Mutating a nanobody against an S1-like domain-containing protein

The target is an S1-like domain-containing protein from Coprobacillaceae, or one domain of it: MRIRRFHLNQIRYNKTEYSASLKASILRIGFSLPIRASLQDDKLICLDGHKRLSALEDILKENPDYKRGDYVYVEIMDNGDSRSNDSWRRRNLH

The starting binder is a nanobody: EVQLVESGGGVVQPGGSLRLSCVASRITVADYSMAWYRQTPGNQRDWLATILVSGSLDYADSVKGRFTVSRDNAKNTVYLQMNSLRPEDTALYYCRDFGRRYWGQGTLVTVSS

Here is the predicted structure of the unmutated complex.
Amino acid sequence: MRIRRFHLNQIRYNKTEYSASLKASILRIGFSLPIRASLQDDKLICLDGHKRLSALEDILKENPDYKRGDYVYVEIMDNGDSRSNDSWRRRNLH
Amino acid sequence: EVQLVESGGGVVQPGGSLRLSCVASRITVADYSMAWYRQTPGNQRDWLATILVSGSLDYADSVKGRFTVSRDNAKNTVYLQMNSLRPEDTALYYCRDFGRRYWGQGTLVTVSS
């Protein structure tokens, strides 16, 4: 499990509907957990966190100098591929 | 160091058109989400348009249907095509990569009769 910082503009994600409460939480305290992404061919592809990234996008539209907008913590997943990676991961858990 | 240089501003009559350019160095604009903002004296910067790395486009309600953001990867440039300009569009216009704090000098657009 590898957690690194990236700018929002480096992450490929789908714009997704989110609740007003999620946006308010991000404004107040930022992201409570890293988003999860796969690094494929030098591209960072969001696996989990589309709503949080969509909310951050709108926050930065409204306030481009938002203090928690400089970077996003990302957990980089090694299994951007087949079920064999998923099975390996499950087998190695205690 | 990443630099974004805005140009193409000028003086234009109401109803006129301008195309702004944002030339990037040290990054490939196709690989980053890019946005346009504008600012009038004494006010906050207002978001206008975004072109995501996916190619998806989004616009503020105030410019939707009049402004178009696009990208020319061969010239490493992002454009803002502004049509049907109004006096309230008079502002200093900025591009930036989305989610960074860096602001360039901007390009001035003046819409006056």

The site combines helical target residues (L8 to Q10, E57, L60 to E62) with loop residues such as H7, R12, P64 and D70. The binder meets it with all three CDR loops and framework residues Y37, W47 and W103. Numbering is sequential along each chain, with no antibody scheme. All structures and changes in binding are computed, not measured. Each round mutates the parent, the best design so far.

Round 1. S33H+D97H changes a serine resting against target N9 and an aspartate hydrogen-bonded to it. With these mutations, predicted association deteriorates. No reliable pose emerges; two imidazole rings may crowd N9.

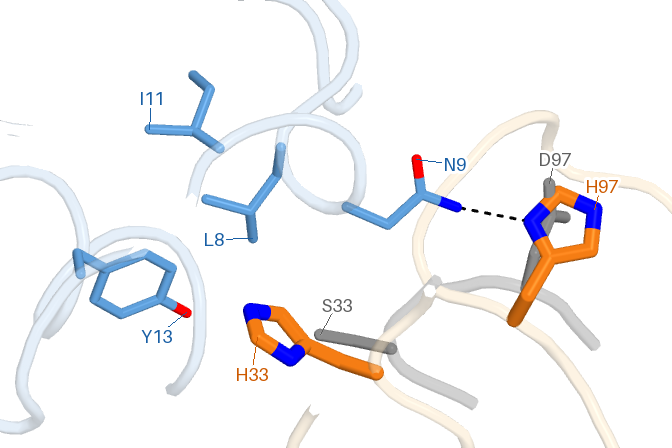
S33H+D97H near target L8, N9, I11 and Y13, with old side chains gray, new ones orange and target residues blue. Dashes in these pictures mark polar contacts in a single prediction; the text goes by what most predictions agree on, which may be fewer bonds.

Round 2. S54M+R100I replaces a CDR2 serine grazing target R12 and a CDR3 arginine lying against target H7. The pair hurts modelled binding. The new contacts are uncertain, but two nonpolar side chains may be poor company for these polar partners.

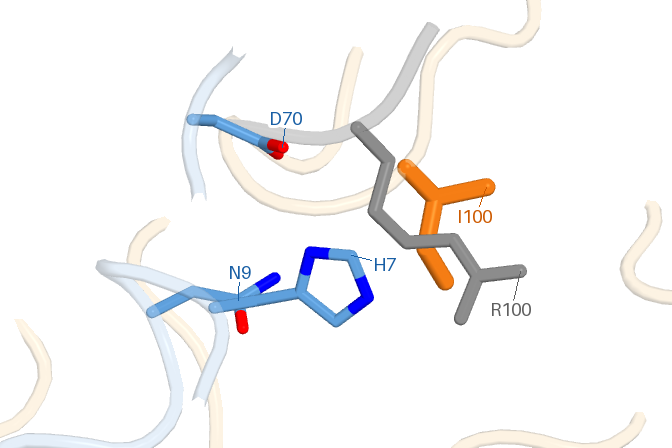
R100I beside target H7, N9 and D70.

Round 3. F98G+G99S alters CDR3, where F98 nestles among target L8, E57, L60 and K61, and G99 makes only glancing contacts. The variant's predicted affinity decreases, and its pose is unresolved. Removing the ring probably uncovers the target's leucines, though serine could also strain the loop.

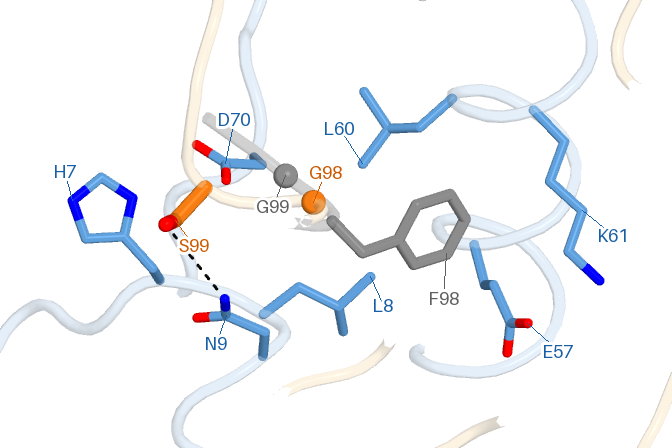
F98G+G99S among target H7, L8, N9, E57, L60, K61 and D70.

Round 4. S54D+F98L changes the serine near target R12 and the ring against target L8 and L60. Predicted binding moves downward, with no dependable pose. Leucine remains hydrophobic but may fill the space less well, although the aspartate could share the blame.

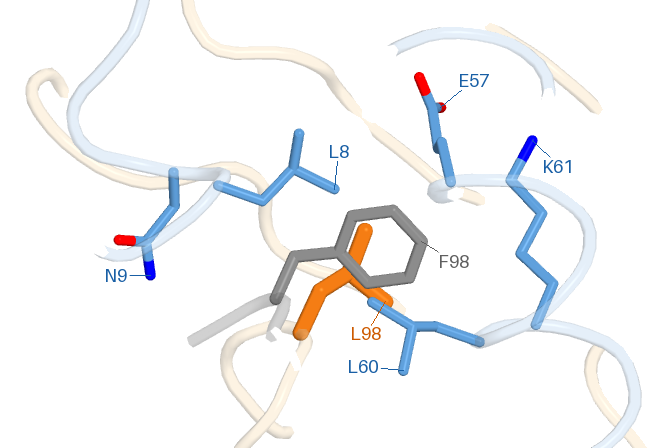
F98L among target L8, N9, E57, L60 and K61.

Round 5. D31S+Y32T+R101F replaces an aspartate brushing target N9, a tyrosine against target N9 and Q10, and an arginine salt-bridged to target D70. The binder is expected to bind worse. Its placement is uncertain, but phenylalanine cannot keep the salt bridge, which may contribute.

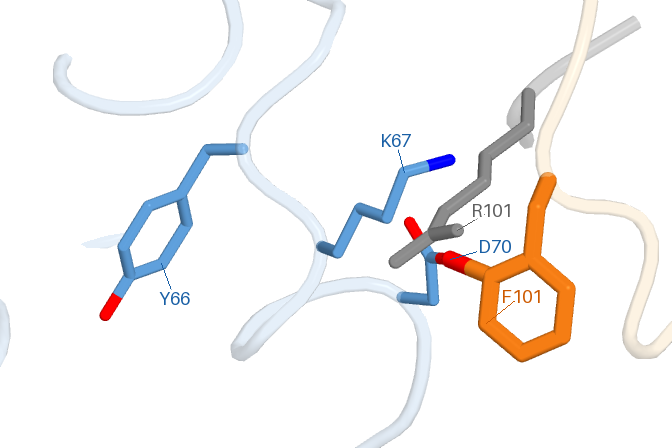
R101F beside target Y66, K67 and D70.

Round 6. L52K+R96Y changes a CDR2 leucine skimming target Y13 and E57, and a CDR3 arginine hydrogen-bonded to the backbone of target P64. Modelled association deteriorates, so the starting design is still the parent. Without a trustworthy pose, the cause is unclear.

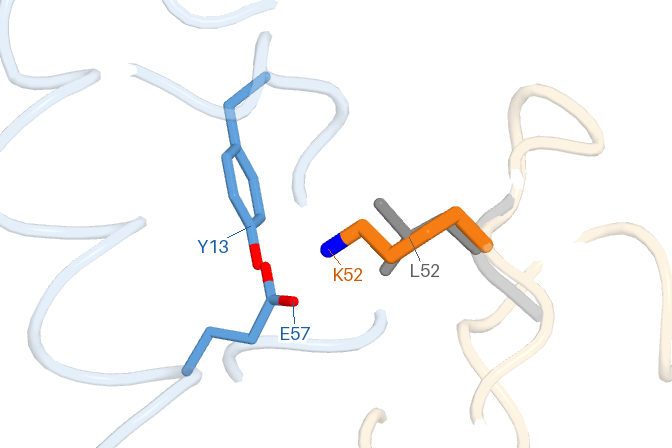
L52K laid onto the parent's pose, near target Y13 and E57.

Round 7. A30S+V53L+R96E replaces an alanine just reaching target R12, a valine resting on it, and the arginine bonded to target P64. The combination greatly helps predicted binding and becomes the parent. Binder L53 spreads across target Q10, I11 and R12, S30 grazes target K43, and E96 has no steady partner. Binder S33 gains a backbone-to-backbone hydrogen bond with target N9, while framework Q44 and R45 replace Y37 and W103 against P64. The binder may be seated better overall, but no single mutation can take the credit.

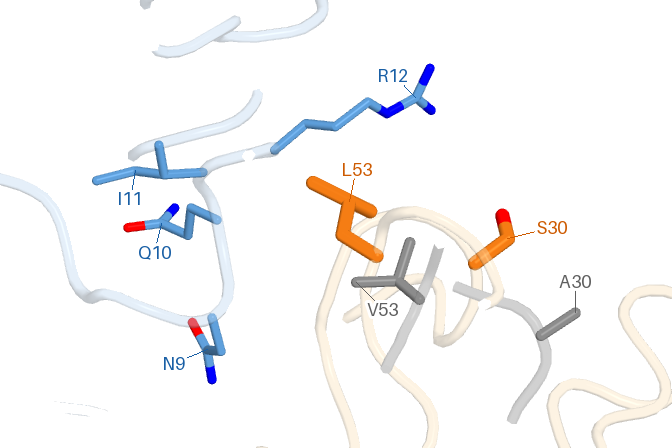
A30S+V53L with target N9, Q10, I11 and R12.

Round 8. Y32R+D97E+F98R changes three residues touching target N9, the latter two through backbone hydrogen bonds. Predicted affinity decreases sharply, and no clear pose remains. One likely cost is placing a charge where the phenyl ring meets target L8 and L60.

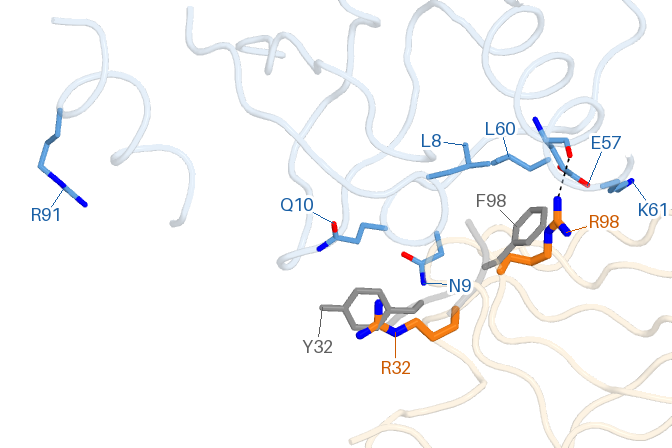
Y32R+F98R with target L8, N9, Q10, E57, L60 and K61.

Round 9. D58E+E96R lengthens a CDR2 aspartate salt-bridged to target K61 and reverts the unpartnered glutamate. Computed binding moves steeply downward. Binder E58 pairs with target K15 and K61 but stays near the like-charged target E57, and R96 regains target P64. Binder Q44 and R45 leave P64, and D31 loses a salt bridge to target K43, while R101 gains one to target D70. These mixed changes do not explain so large a decline.

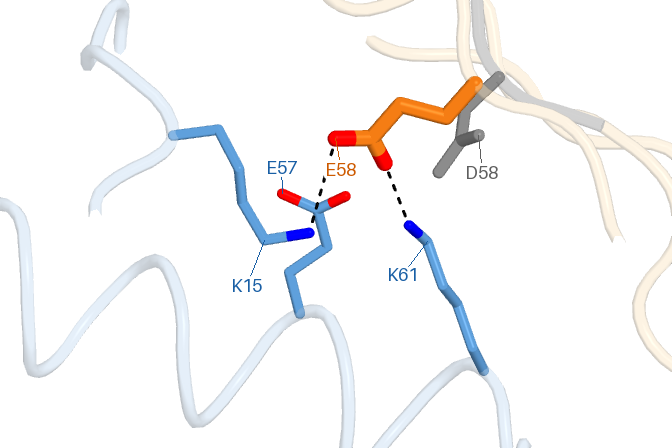
D58E beside target K15, E57 and K61.

Round 10. S33F+F98R replaces the serine against target N9 and the ring against target L8 and L60. The binder is expected to bind far worse and cannot be placed reliably. Bulk at position 33 may disrupt the backbone pairing, and arginine again seems ill suited to the leucines.

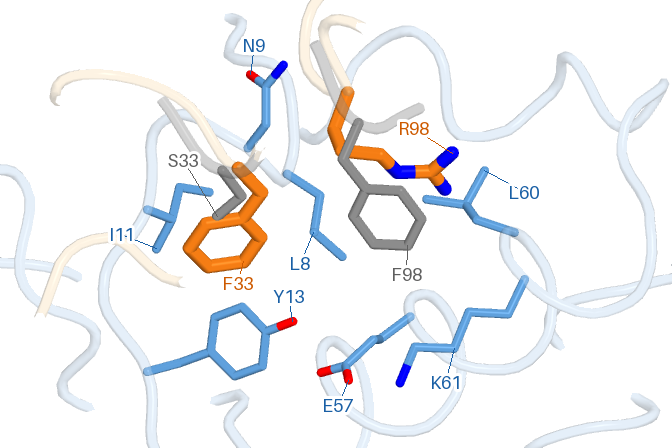
S33F+F98R laid onto the parent's pose, near target L8, N9, Y13, E57, L60 and K61.

Round 11. S54A+F98W trims a serine now resting on target R12 and enlarges the ring among target L8, E57, L60 and K61. Predicted association deteriorates greatly, leaving no settled pose. The indole may be too large, although the lost hydroxyl is not tested separately.

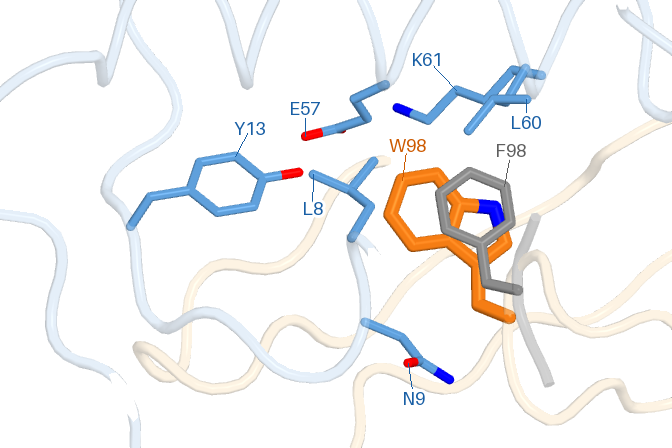
F98W among target L8, N9, Y13, E57, L60 and K61.

Round 12. S33Q+F98S changes two residues whose backbones hydrogen-bond to target N9. The pair badly hurts modelled binding, and the round 7 design remains the parent. The geometry is uncertain, but serine is probably too small and polar to replace the ring, and glutamine may crowd N9.

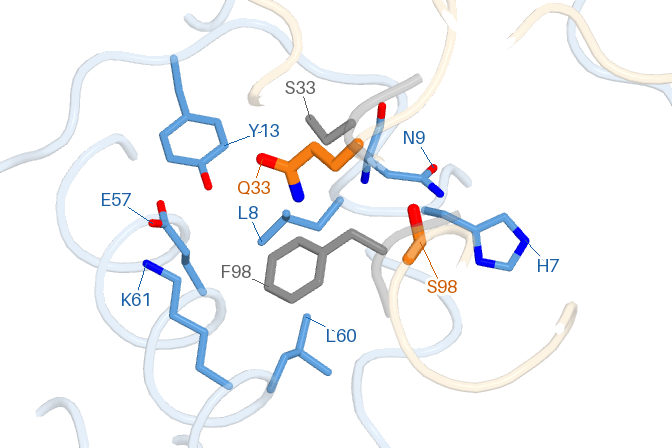
S33Q+F98S laid onto the parent's pose, near target L8, N9, E57, L60 and K61.

Round 13. Y32H+L53V shrinks the tyrosine against target N9 and Q10 and the leucine spanning target Q10 to R12. Predicted affinity increases, and both mutations carry forward. Binder H32 only brushes N9, V53 keeps just R12, and D97 now bonds to N9 through its side chain instead of its backbone. The reduced packing does not explain the gain, but it suggests that leucine's extra reach is dispensable.

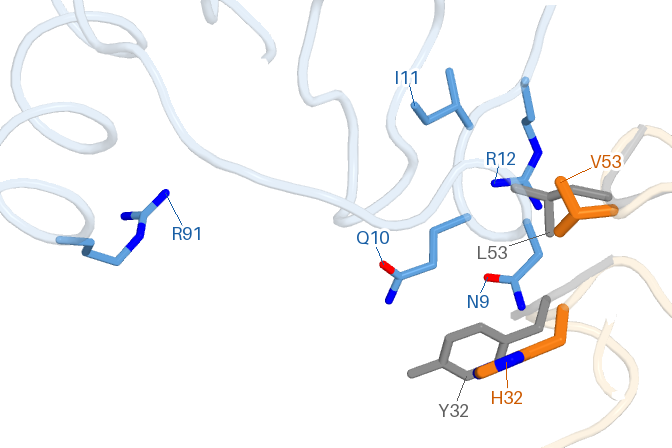
Y32H+L53V with target N9, Q10, I11, R12 and R91.

Round 14. V53W+D58L replaces the valine on target R12 and the aspartate paired with target K61. Predicted binding falls steeply, with no credible pose. Leucine removes a charge close to target E57 but also forfeits the salt bridge, and tryptophan may not fit beside R12.

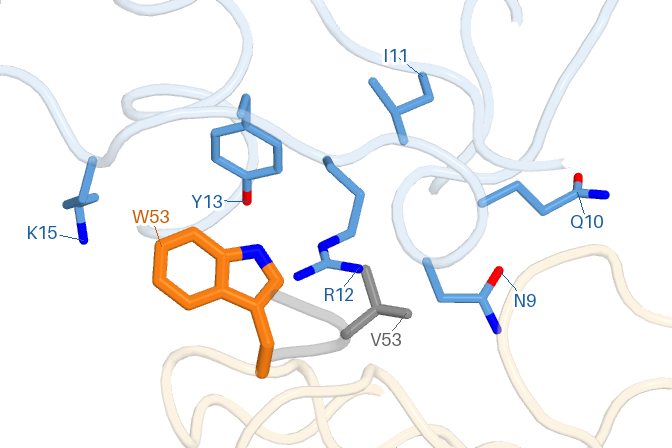
V53W near target N9 to Y13 and K15.

Round 15. L52I+E96R changes a leucine now lying against target E57 and the glutamate that lacks a steady contact. The binder is expected to bind far worse. Its R96 recovers target P64, but I52 scarcely reaches E57, Q44 and R45 leave P64, and R101 loses a hydrogen bond to the backbone of target L60. Branching nearer the backbone at position 52 may disturb the fit.

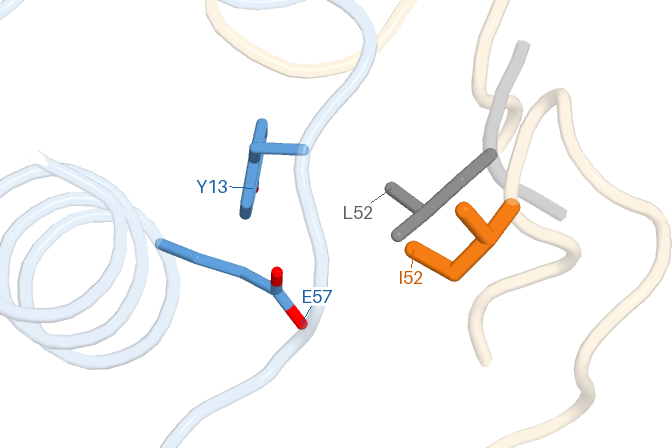
L52I beside target Y13 and E57.

Round 16. T50I+E96R replaces a CDR2 threonine grazing target K61 and the same unpartnered glutamate. Predicted association improves, and both mutations are kept. Binder R96 rests on target P64 and bonds to its backbone, H32 settles against target N9, and I50 still only grazes K61. Binder R45, L52 and R101 lose contacts, but Q44 stays on P64, unlike in rounds 9 and 15. Since E96R appears in all three rounds, the accompanying mutation probably matters, though the light contact of I50 does not show how.

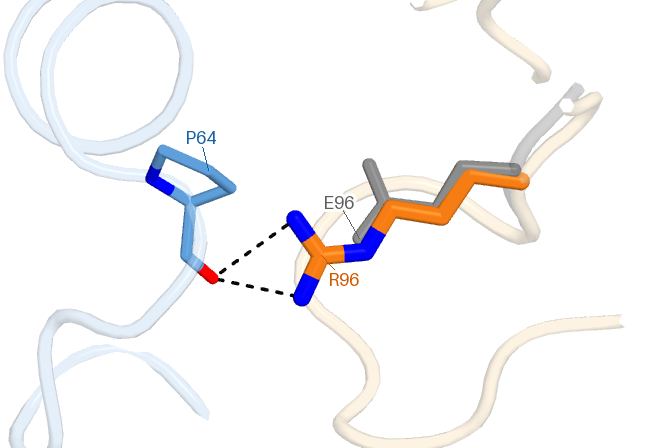
E96R beside target P64.

The round 16 design is the best overall and is predicted to bind far better than the start. Positions 53 and 96 have reverted, leaving A30S+Y32H+T50I: EVQLVESGGGVVQPGGSLRLSCVASRITVSDHSMAWYRQTPGNQRDWLAIILVSGSLDYADSVKGRFTVSRDNAKNTVYLQMNSLRPEDTALYYCRDFGRRYWGQGTLVTVSS

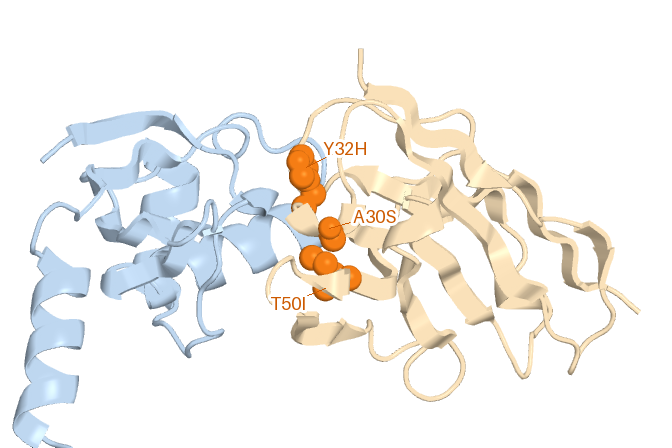
The final complex, with the target pale blue, the binder pale orange and side chains that differ from the start as orange spheres.

The predictions favor a binder that sets F98 among target L8, E57, L60 and K61 and surrounds target N9 with compact polar residues: H32, S33 and D97. In CDR2, they favor a modest aliphatic residue at 53 against target R12, and aspartate at 58 opposite target K61. The best design also holds target P64 with Y37, Q44, R96 and W103, lays W47 against K61, and uses R100 to reach target H7 and D70. Position 96 accepts arginine or glutamate depending on context, and the separate contributions of S30, H32 and I50 are unresolved.

Above all, the predictions argue against replacing binder F98, whether with a smaller, larger or charged residue. They also disfavor bulk at 33 and changes to L52, S54 or D58. Because every round combines mutations, each of these preferences is an inference.